Side-chain replacements in an antibody Fv modelled against methylenetetrahydrofolate reductase

The target was a bacterial methylenetetrahydrofolate reductase, an enzyme of folate metabolism. The site was a largely helical surface with adjoining loops, mixing charged and nonpolar side chains.

Target sequence: MVARLNSGQDLGGSPIGTAAAFSIGVGANPVAVDPERERSRFRWKVEAGAEWAITQPVFDAEALFRFLDFAEPFGIPVLAGIWPLRSLRNAEFMAHEVPGVFVPPAILARMGRWTAAEDQVKEGLAIAQELVAAVRPRVKGLQIAAPLGQVDLLEDLLGAAKGGA

Starting Fv: VH: QVQLVQSGAEVKKPGSSVKVSCKASGYTSPIPYDNWVRQAPGQGLEWMGEIVTALDRLYYNEKFKAKATITADKSTSTAYMELSSLRSEDTAVYYCARIEYIAAGMKDYWGQGTTVTVSS VL: DIQMTQSPSSLSASVGDRVTITCRASQDISKHLNWYQQKPGKAPKLLIYYASVLQSGVPSRFSGSGSGTDFTFTISSLQPEDIATYFCQQLKGNPITFGGGTKVEIK

In silico complex, binder last:
């Protein structure tokens, strides 16, 4: 399987992987407000023909692992969505304004330590690199979104994904 | 389970310098945040600075920028703080503290403190 | 610099009492505030971060609340092992600053 990485563009349901580049992918939410409802929806999607799933942006690796334990019997690959935060304001927007996304308070605290924009970008990349390292052993691939015009940050993150244990 | 062990107490004369070490042992996160905090006798806590070697960042409290030099040796997992031009008001306990972000939470670890006494 | 005004400077309470400590920041720090416990002769220990999030392994009798400039730390039922000095710490602005501390005694 060849994983295709998203270089800052949302391809919207585009398959990731080798032959699966032409298969049906679905979204999944490890931190859904109603976990039983989310699990029932996931089961239905797989029964309806989903061949792999991509999660909402992951900021809590333990929540992802609990979802993966549930998803394992369905036998389809799951890819983790990774979204590097660019600023405290971006993190707060993700936490408060984006449905289906949970940003842990520790990440908000971590981003808020810095006032300079450059430092916030570096912190957001560091958080993404840590999440990649934590989740990579449990998933079949990653969907990484990068800000436009920040190719160097994407290259650093892709290096972590390739070198990740 | 990180442990921070600091160098021993120091008695110094005014005008001299001292270098306090803080060695970390045990498993640590890839991006530790190493802080220095002082506590003068009978007083509260004062933050002196933070070094984050993995992000190539070093921050000082401006009050201490001319007094303190914070460094780290990643190969030995040791952070250092050197105090120069010591005066009697530099008498304090100096703590190193490490902040680690683990999964969705955080942990703090503190050294035992190093007492620096500056006597005239 | 952001000044942290902590009150009271000391208090004495009986085992089982509810204890409340406050911190006021000189400017808006959102929720970027921590609470530390320092027992006599020991280094500080983090109890609460981001104003209200309890650190792992910290007993549930400890809690924090507030946002902006006014923050409260509470011990719902004071225990003998809670004899300590408590400090708030803001992390919104550089330099990081601490409150003056509150010495809590039992009996």
């Amino acid at each position: 399987m060849v994983a295709r990485l998203n270089s800052g563009q949302d391809l919207g349901g585009s398959p990731i992987g080798t032959a699966a580049a032409f298969s049906i992918g679905v979204g999944a939410n490890p931190v859904a407000v109603d976990p039983e409802r989310e699990r029932s929806r996931f089961r239905w999607k797989v029964e309806a023909g989903a061949e792999w799933a991509i999660t909402q942006p992951v900021f809590d690796a333990e929540a992802l692992f609990r979802f993966l334990d549930f998803a394992e019997p369905f036998g389809i690959p799951v890819l983790a969505g990774i979204w590097p935060l660019r600023s405290l304001r971006n993190a707060e927007f993700m936490a408060h304004e984006v449905p289906g996304v949970f940003v842990p308070p520790a990440i908000l605290a971590r981003m808020g330590r810095w006032t300079a924009a450059e430092d916030q970008v570096k912190e957001g990349l560091a958080i993404a690199q840590e999440l990649v390292a934590a989740v990579r052993p449990r998933v079949k691939g990653l969907q990484i979104a990068a800000p436009l015009g920040q190719v160097d940050l994407l290259e650093d993150l892709l290096g972590a994904a390739k070198g990740g244990a | 389970q990180v442990q921070l062990v600091q160098s021993g107490a120091e008695v110094k004369k005014p005008g001299s310098s001292v270098k306090v070490s803080c060695k970390a042992s045990g498993y640590t996160s890839p991006i530790p945040y190493d802080n220095w905090v002082r506590q003068a006798p009978g007083q509260g806590l004062e933050w002196m600075g933070e070094i984050v070697t993995a992000l190539d960042r070093l921050y000082y409290n401006e009050k201490f920028k001319a007094k303190a030099t914070i460094t780290a040796d990643k190969s030995t997992s040791t952070a250092y703080m050197e105090l120069s031009s010591l005066r009697s008001e530099d008498t304090a306990v100096y703590y190193c503290a490490r902040i680690e972000y683990i999964a969705a939470g955080m942990k703090d670890y503190w050294g035992q403190g190093t007492t620096v006494t500056v006597s005239s | 610099d952001i000044q942290m005004t902590q009150s009271p400077s000391s208090l004495s309470a009986s085992v089982g009492d509810r204890v409340t400590i406050t911190c006021r920041a000189s400017q808006d720090i959102s929720k970027h505030l921590n609470w530390y416990q320092q027992k006599p002769g020991k280094a500080p220990k983090l109890l609460i971060y981001y104003a209200s999030v309890l650190q792992s392994g910290v007993p549930s009798r400890f809690s924090g609340s507030g946002s902006g400039t006014d923050f409260t730390f509470t011990i719902s039922s004071l225990q003998p092992e809670d004899i300590a000095t408590y400090f708030c710490q803001q992390l919104k602005g550089n330099p990081i600053t601490f409150g003056g501390g509150t010495k809590v005694e039992i009996k």

Numbering is sequential along each chain and follows no antibody scheme. Binder residues are marked heavy or light, and all others belong to the target. Every structure and binding outcome described here was computed, and none was measured. Each design was built from and compared with the reference, the best design so far, which was initially the starting Fv.

Design 1. With heavy Y33W + heavy Y59L + heavy G105D, the modelled complex seemed more loosely bound. Heavy Y33 in CDR-H1 had hydrogen-bonded to R110 and E123, whereas tryptophan lay against R113 and W114 and made neither bond. Heavy Y59 in CDR-H2 had touched W114 and hydrogen-bonded to D119, but leucine held no lasting contact. Heavy position 105 only grazed A106 either way. The lost hydrogen bonds plausibly accounted for the decline.

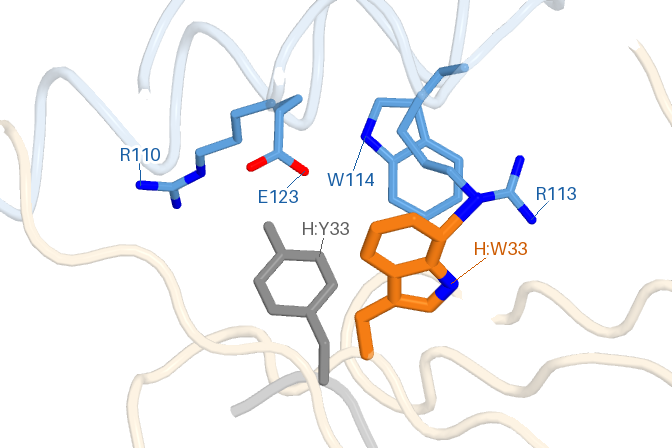
Heavy Y33W, with the old side chain in gray, the new one in orange and target R110, R113, W114 and E123 in blue. Throughout, dashed lines are the polar contacts of just the one model drawn; the text counts only contacts that most of the models share.

Design 2. Heavy R57Y + heavy Y101Q + light V53F was flagged in prediction as probably far looser than the reference. The replacements removed the salt bridge from heavy R57 to D119, took the heavy Y101 ring away from R110 and enlarged the side chain beside P105. The Fv could not be placed reliably, so the new contacts were unknown.

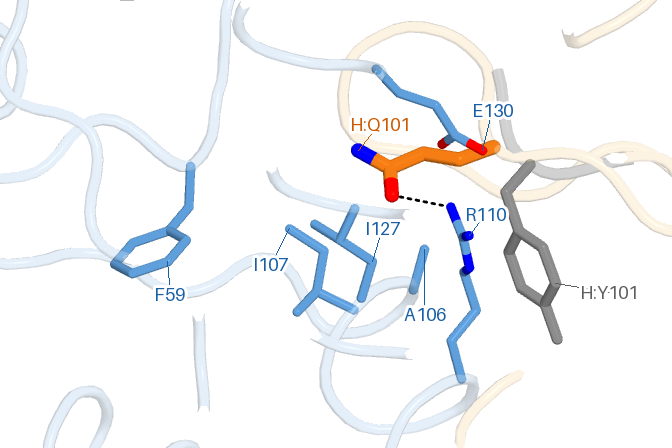
Heavy Y101Q with target F59, A106, I107, R110, I127 and E130.

Design 3. Heavy A104N was classified computationally as affinity-neutral. The CDR-H3 alanine had rested against D60 and P104, and asparagine instead hydrogen-bonded to D60. The polar bond apparently did no more than offset the lost packing, and alanine was retained.

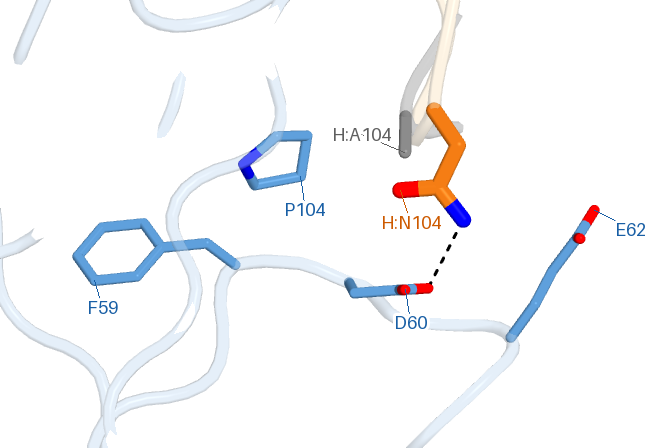
Heavy A104N with target F59, D60, E62 and P104.

Design 4. As for heavy A104S, predicted binding stayed about where it was. Serine kept no persistent contact with the target, which suggested that the alanine's packing had contributed little. The reference was unchanged.

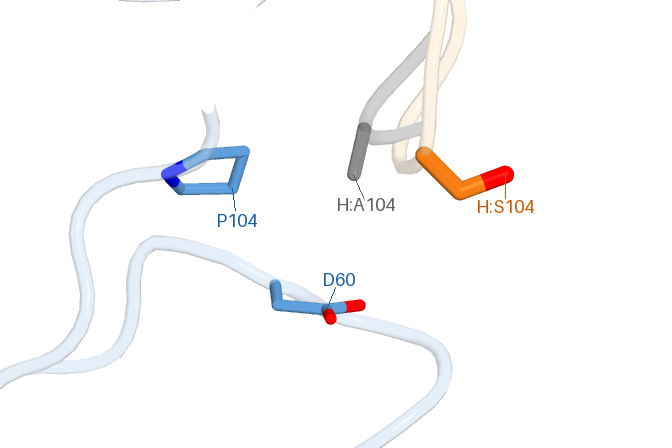
Heavy A104S with target D60 and P104.

Design 5. With heavy Y33K + heavy Y101F + heavy A104K, the complex was predicted to be more loosely bound. Heavy K33 lost the tyrosine's hydrogen bonds and brought a positive charge near R110. Heavy K104 touched E62 but also approached R66. Heavy F101 kept a ring against R110 and reached A106, while light H32 gained contact with A109. Charge repulsion and the missing bonds probably outweighed this added packing.

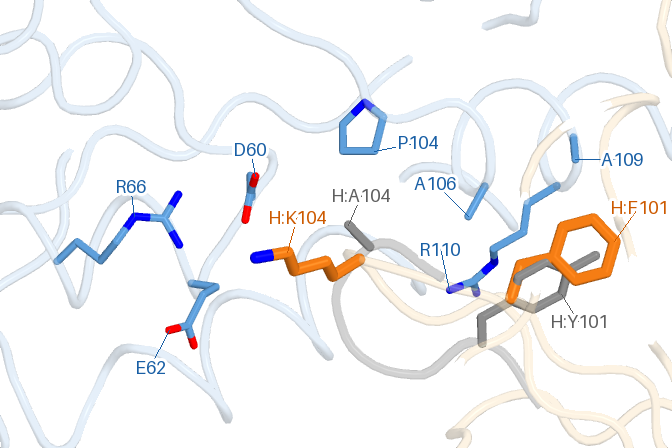
Heavy Y101F and heavy A104K with target D60, E62, R66, P104, A106, A109 and R110.

Design 6. Heavy Y33E + heavy R57K + heavy G105Y was expected to be far looser than the reference. No dependable bound arrangement emerged. Glutamate put a negative charge where tyrosine had bonded to the acidic E123, a possible source of repulsion, but its effect could not be separated from those of the other replacements.

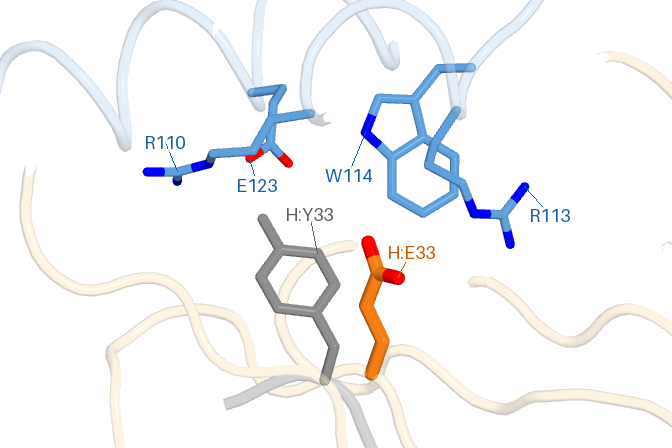
Heavy Y33E with target R110, R113, W114 and E123.

Design 7. Heavy L55G + heavy R57Y + light Y50F was classified in prediction as strongly affinity-reducing. Heavy L55 had only brushed K122, E123 and A126, heavy R57 had paired with D119, and light Y50 in CDR-L2 had covered P105, L108 and A109. The new complex was too uncertain to interpret. Heavy R57Y was shared with design 2, which cast suspicion on it without isolating it.

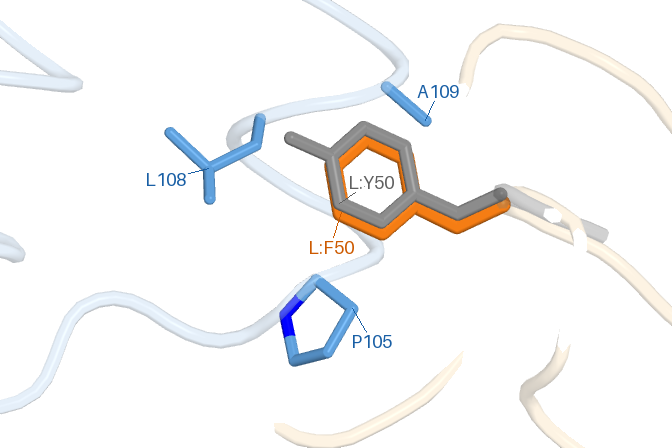
Light Y50F with target P105, L108 and A109.

Design 8. When it came to heavy Y101Q + light Y50L, predicted binding became far worse. Two aromatic rings were removed, one from R110 and one from the P105, L108 and A109 patch, and again no reliable placement was found. Broad, flat side chains may have been needed at either or both positions. The starting Fv remained the reference.

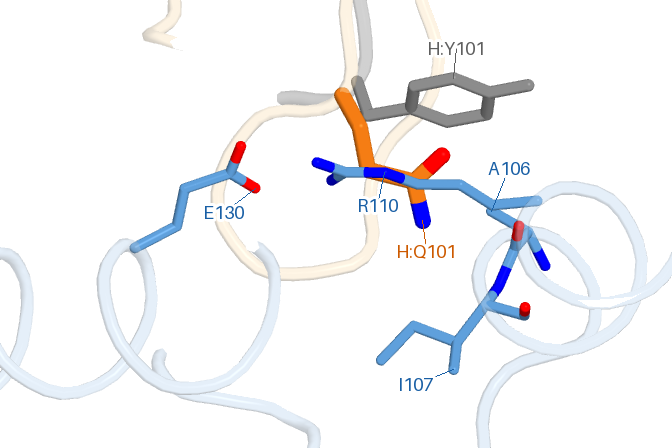
Heavy Y101Q with target A106, I107, R110 and E130.

Design 9. With heavy Y59R + light H32F, the modelled complex seemed more tightly bound. Light H32 in CDR-L1 had packed only against G112, whereas phenylalanine also reached L88 and A109, a nonpolar surface suited to its ring. Heavy R59 gave up the bond to D119 but stayed against W114 and hydrogen-bonded to the R113 backbone, despite their like charges. Heavy Y33 gained contact with R113, and heavy V52 with W114. Either replacement could have driven the gain, and both entered the reference.

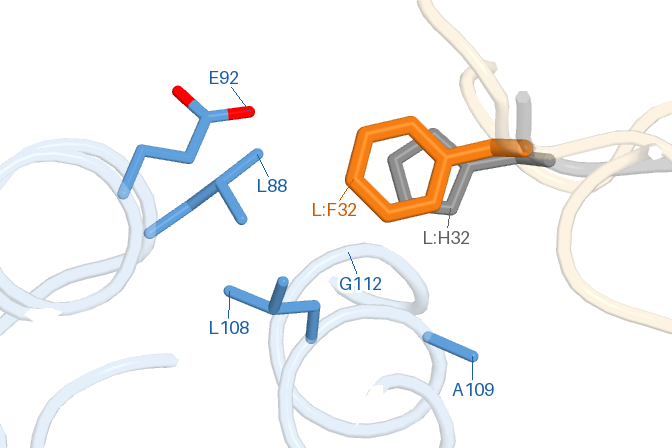
Light H32F with target L88, E92, L108, A109 and G112.

Design 10. Heavy I31T was flagged by computation as probably tighter than the reference. The CDR-H1 isoleucine had leaned on A126, while threonine hydrogen-bonded to E130. A small hydroxyl-bearing side chain appeared to suit the neighbouring carboxylate better than a hydrocarbon did. The replacement was carried forward.

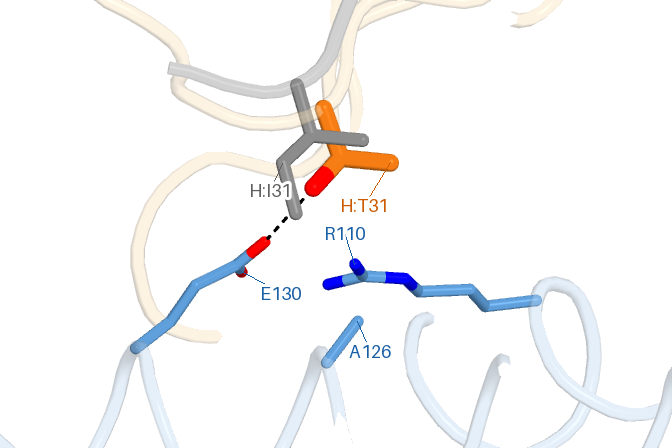
Heavy I31T with target R110, A126 and E130.

Design 11. Light Y49L received a computed classification of affinity-reducing. This framework position touched A106 both before and after, so the contacts did not explain the loss. Tyrosine was retained.

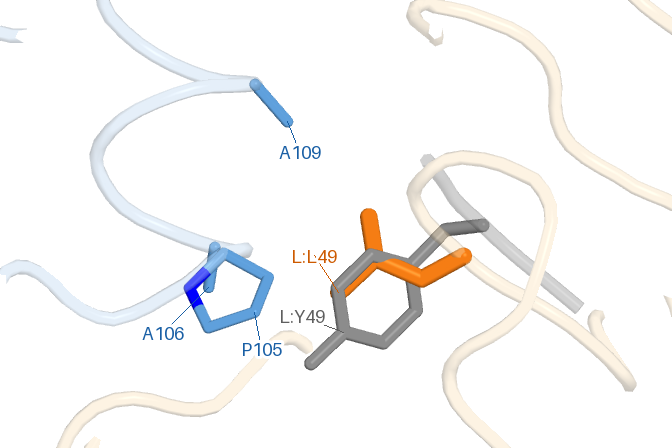
Light Y49L with target P105, A106 and A109.

Design 12. For light L91Y, predicted binding stayed essentially level. The CDR-L3 leucine had only skimmed G112 and R113, while tyrosine packed against both and against A109. The wider contact brought no evident benefit and was not adopted.

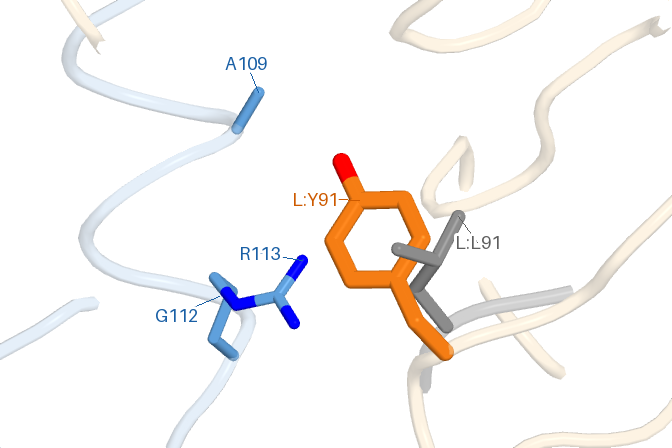
Light L91Y with target A109, G112 and R113.

Design 13. With heavy T31Y + heavy N35R + light F32V, the modelled complex seemed far more loosely bound. Heavy Y31 exchanged the hydrogen bond to E130 for one to Q129 and lay against A126 and E130. Heavy R35 placed a positive charge beside R113, which asparagine had scarcely touched. Light V32 kept G112 but fell short of L88 and A109. Elsewhere, heavy P30 lost E130, while heavy R57 gained K122 and light L91 gained R113. Repulsion and reduced nonpolar coverage may both have contributed, and the reference stood.

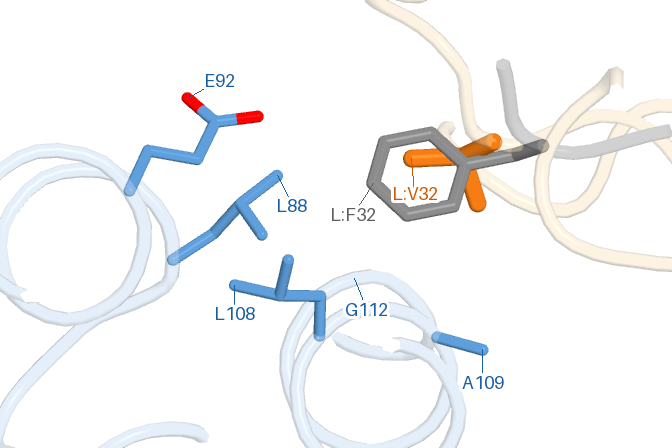
Light F32V with target L88, E92, L108, A109 and G112.

Design 14. Heavy S29F + heavy R57Q + heavy I102T was predicted to be tighter than the reference. Heavy Q57 stayed against W114 and replaced the salt bridge to D119 with a hydrogen bond, suggesting that a charge was dispensable there. Heavy F29 grazed R110 and E130, and heavy T102 grazed A106 and I107, where their predecessors had held no lasting contact. Heavy Y33 lost its bond to R110 but gained packing and a hydrogen bond with W114. Heavy Y101 shifted from A106 to A109, and heavy A104 left P104. No single replacement could be credited, and all three were kept.

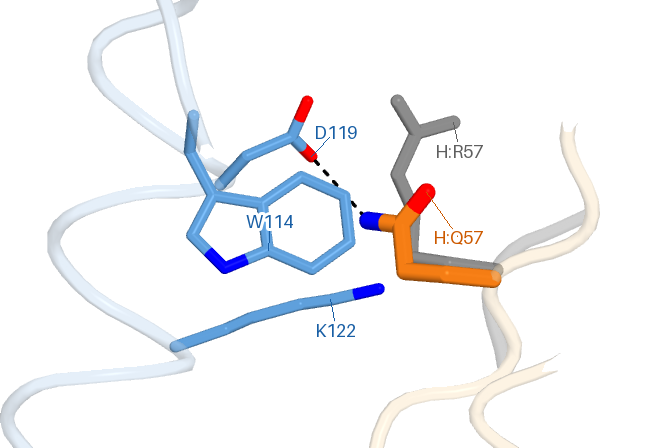
Heavy R57Q with target W114, D119 and K122.

Design 14 was the best overall. It carried heavy S29F + heavy I31T + heavy R57Q + heavy Y59R + heavy I102T + light H32F, had a confidently modelled interface and was predicted to bind far more tightly than the starting Fv.

Final Fv: VH: QVQLVQSGAEVKKPGSSVKVSCKASGYTFPTPYDNWVRQAPGQGLEWMGEIVTALDQLRYNEKFKAKATITADKSTSTAYMELSSLRSEDTAVYYCARIEYTAAGMKDYWGQGTTVTVSS VL: DIQMTQSPSSLSASVGDRVTITCRASQDISKFLNWYQQKPGKAPKLLIYYASVLQSGVPSRFSGSGSGTDFTFTISSLQPEDIATYFCQQLKGNPITFGGGTKVEIK

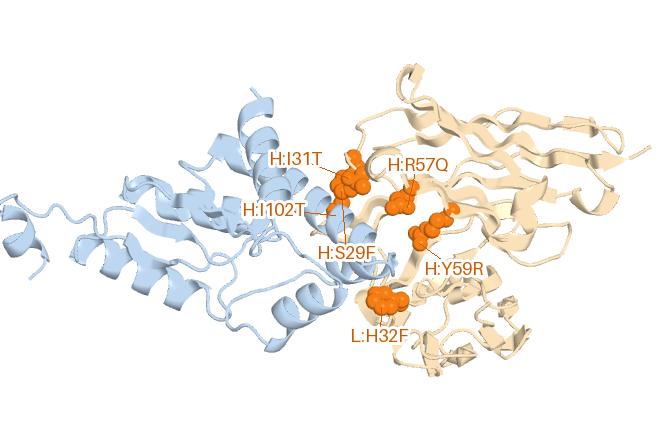
The whole final complex, with the target in pale blue, the binder in pale orange and side chains that differ from the start as orange spheres.

On the light chain, the predictions favored aromatic rings over the target's nonpolar surface: light F32 against L88, A109 and G112, and light Y49 and light Y50 along P105 to A109. On the heavy chain, they favored packing combined with hydrogen bonding. Heavy T31 offered a small hydroxyl group to E130, heavy Y33 bonded to W114 and E123, and heavy Y101 laid a ring against R110. Heavy Q57 and heavy R59 set long polar side chains against W114 while bonding to D119 and the R113 backbone, respectively. Heavy E50 formed a salt bridge with R113 but was never varied.

The predictions disfavored leucine at light position 49. They also disfavored designs that replaced heavy Y33, put tyrosine at heavy position 57, removed the ring at heavy position 101 or light positions 32 or 50, or added positive charge at heavy positions 33 or 35, although that evidence came only from combined replacements. Small polar residues at heavy position 104 and a larger side chain at light position 91 made little predicted difference.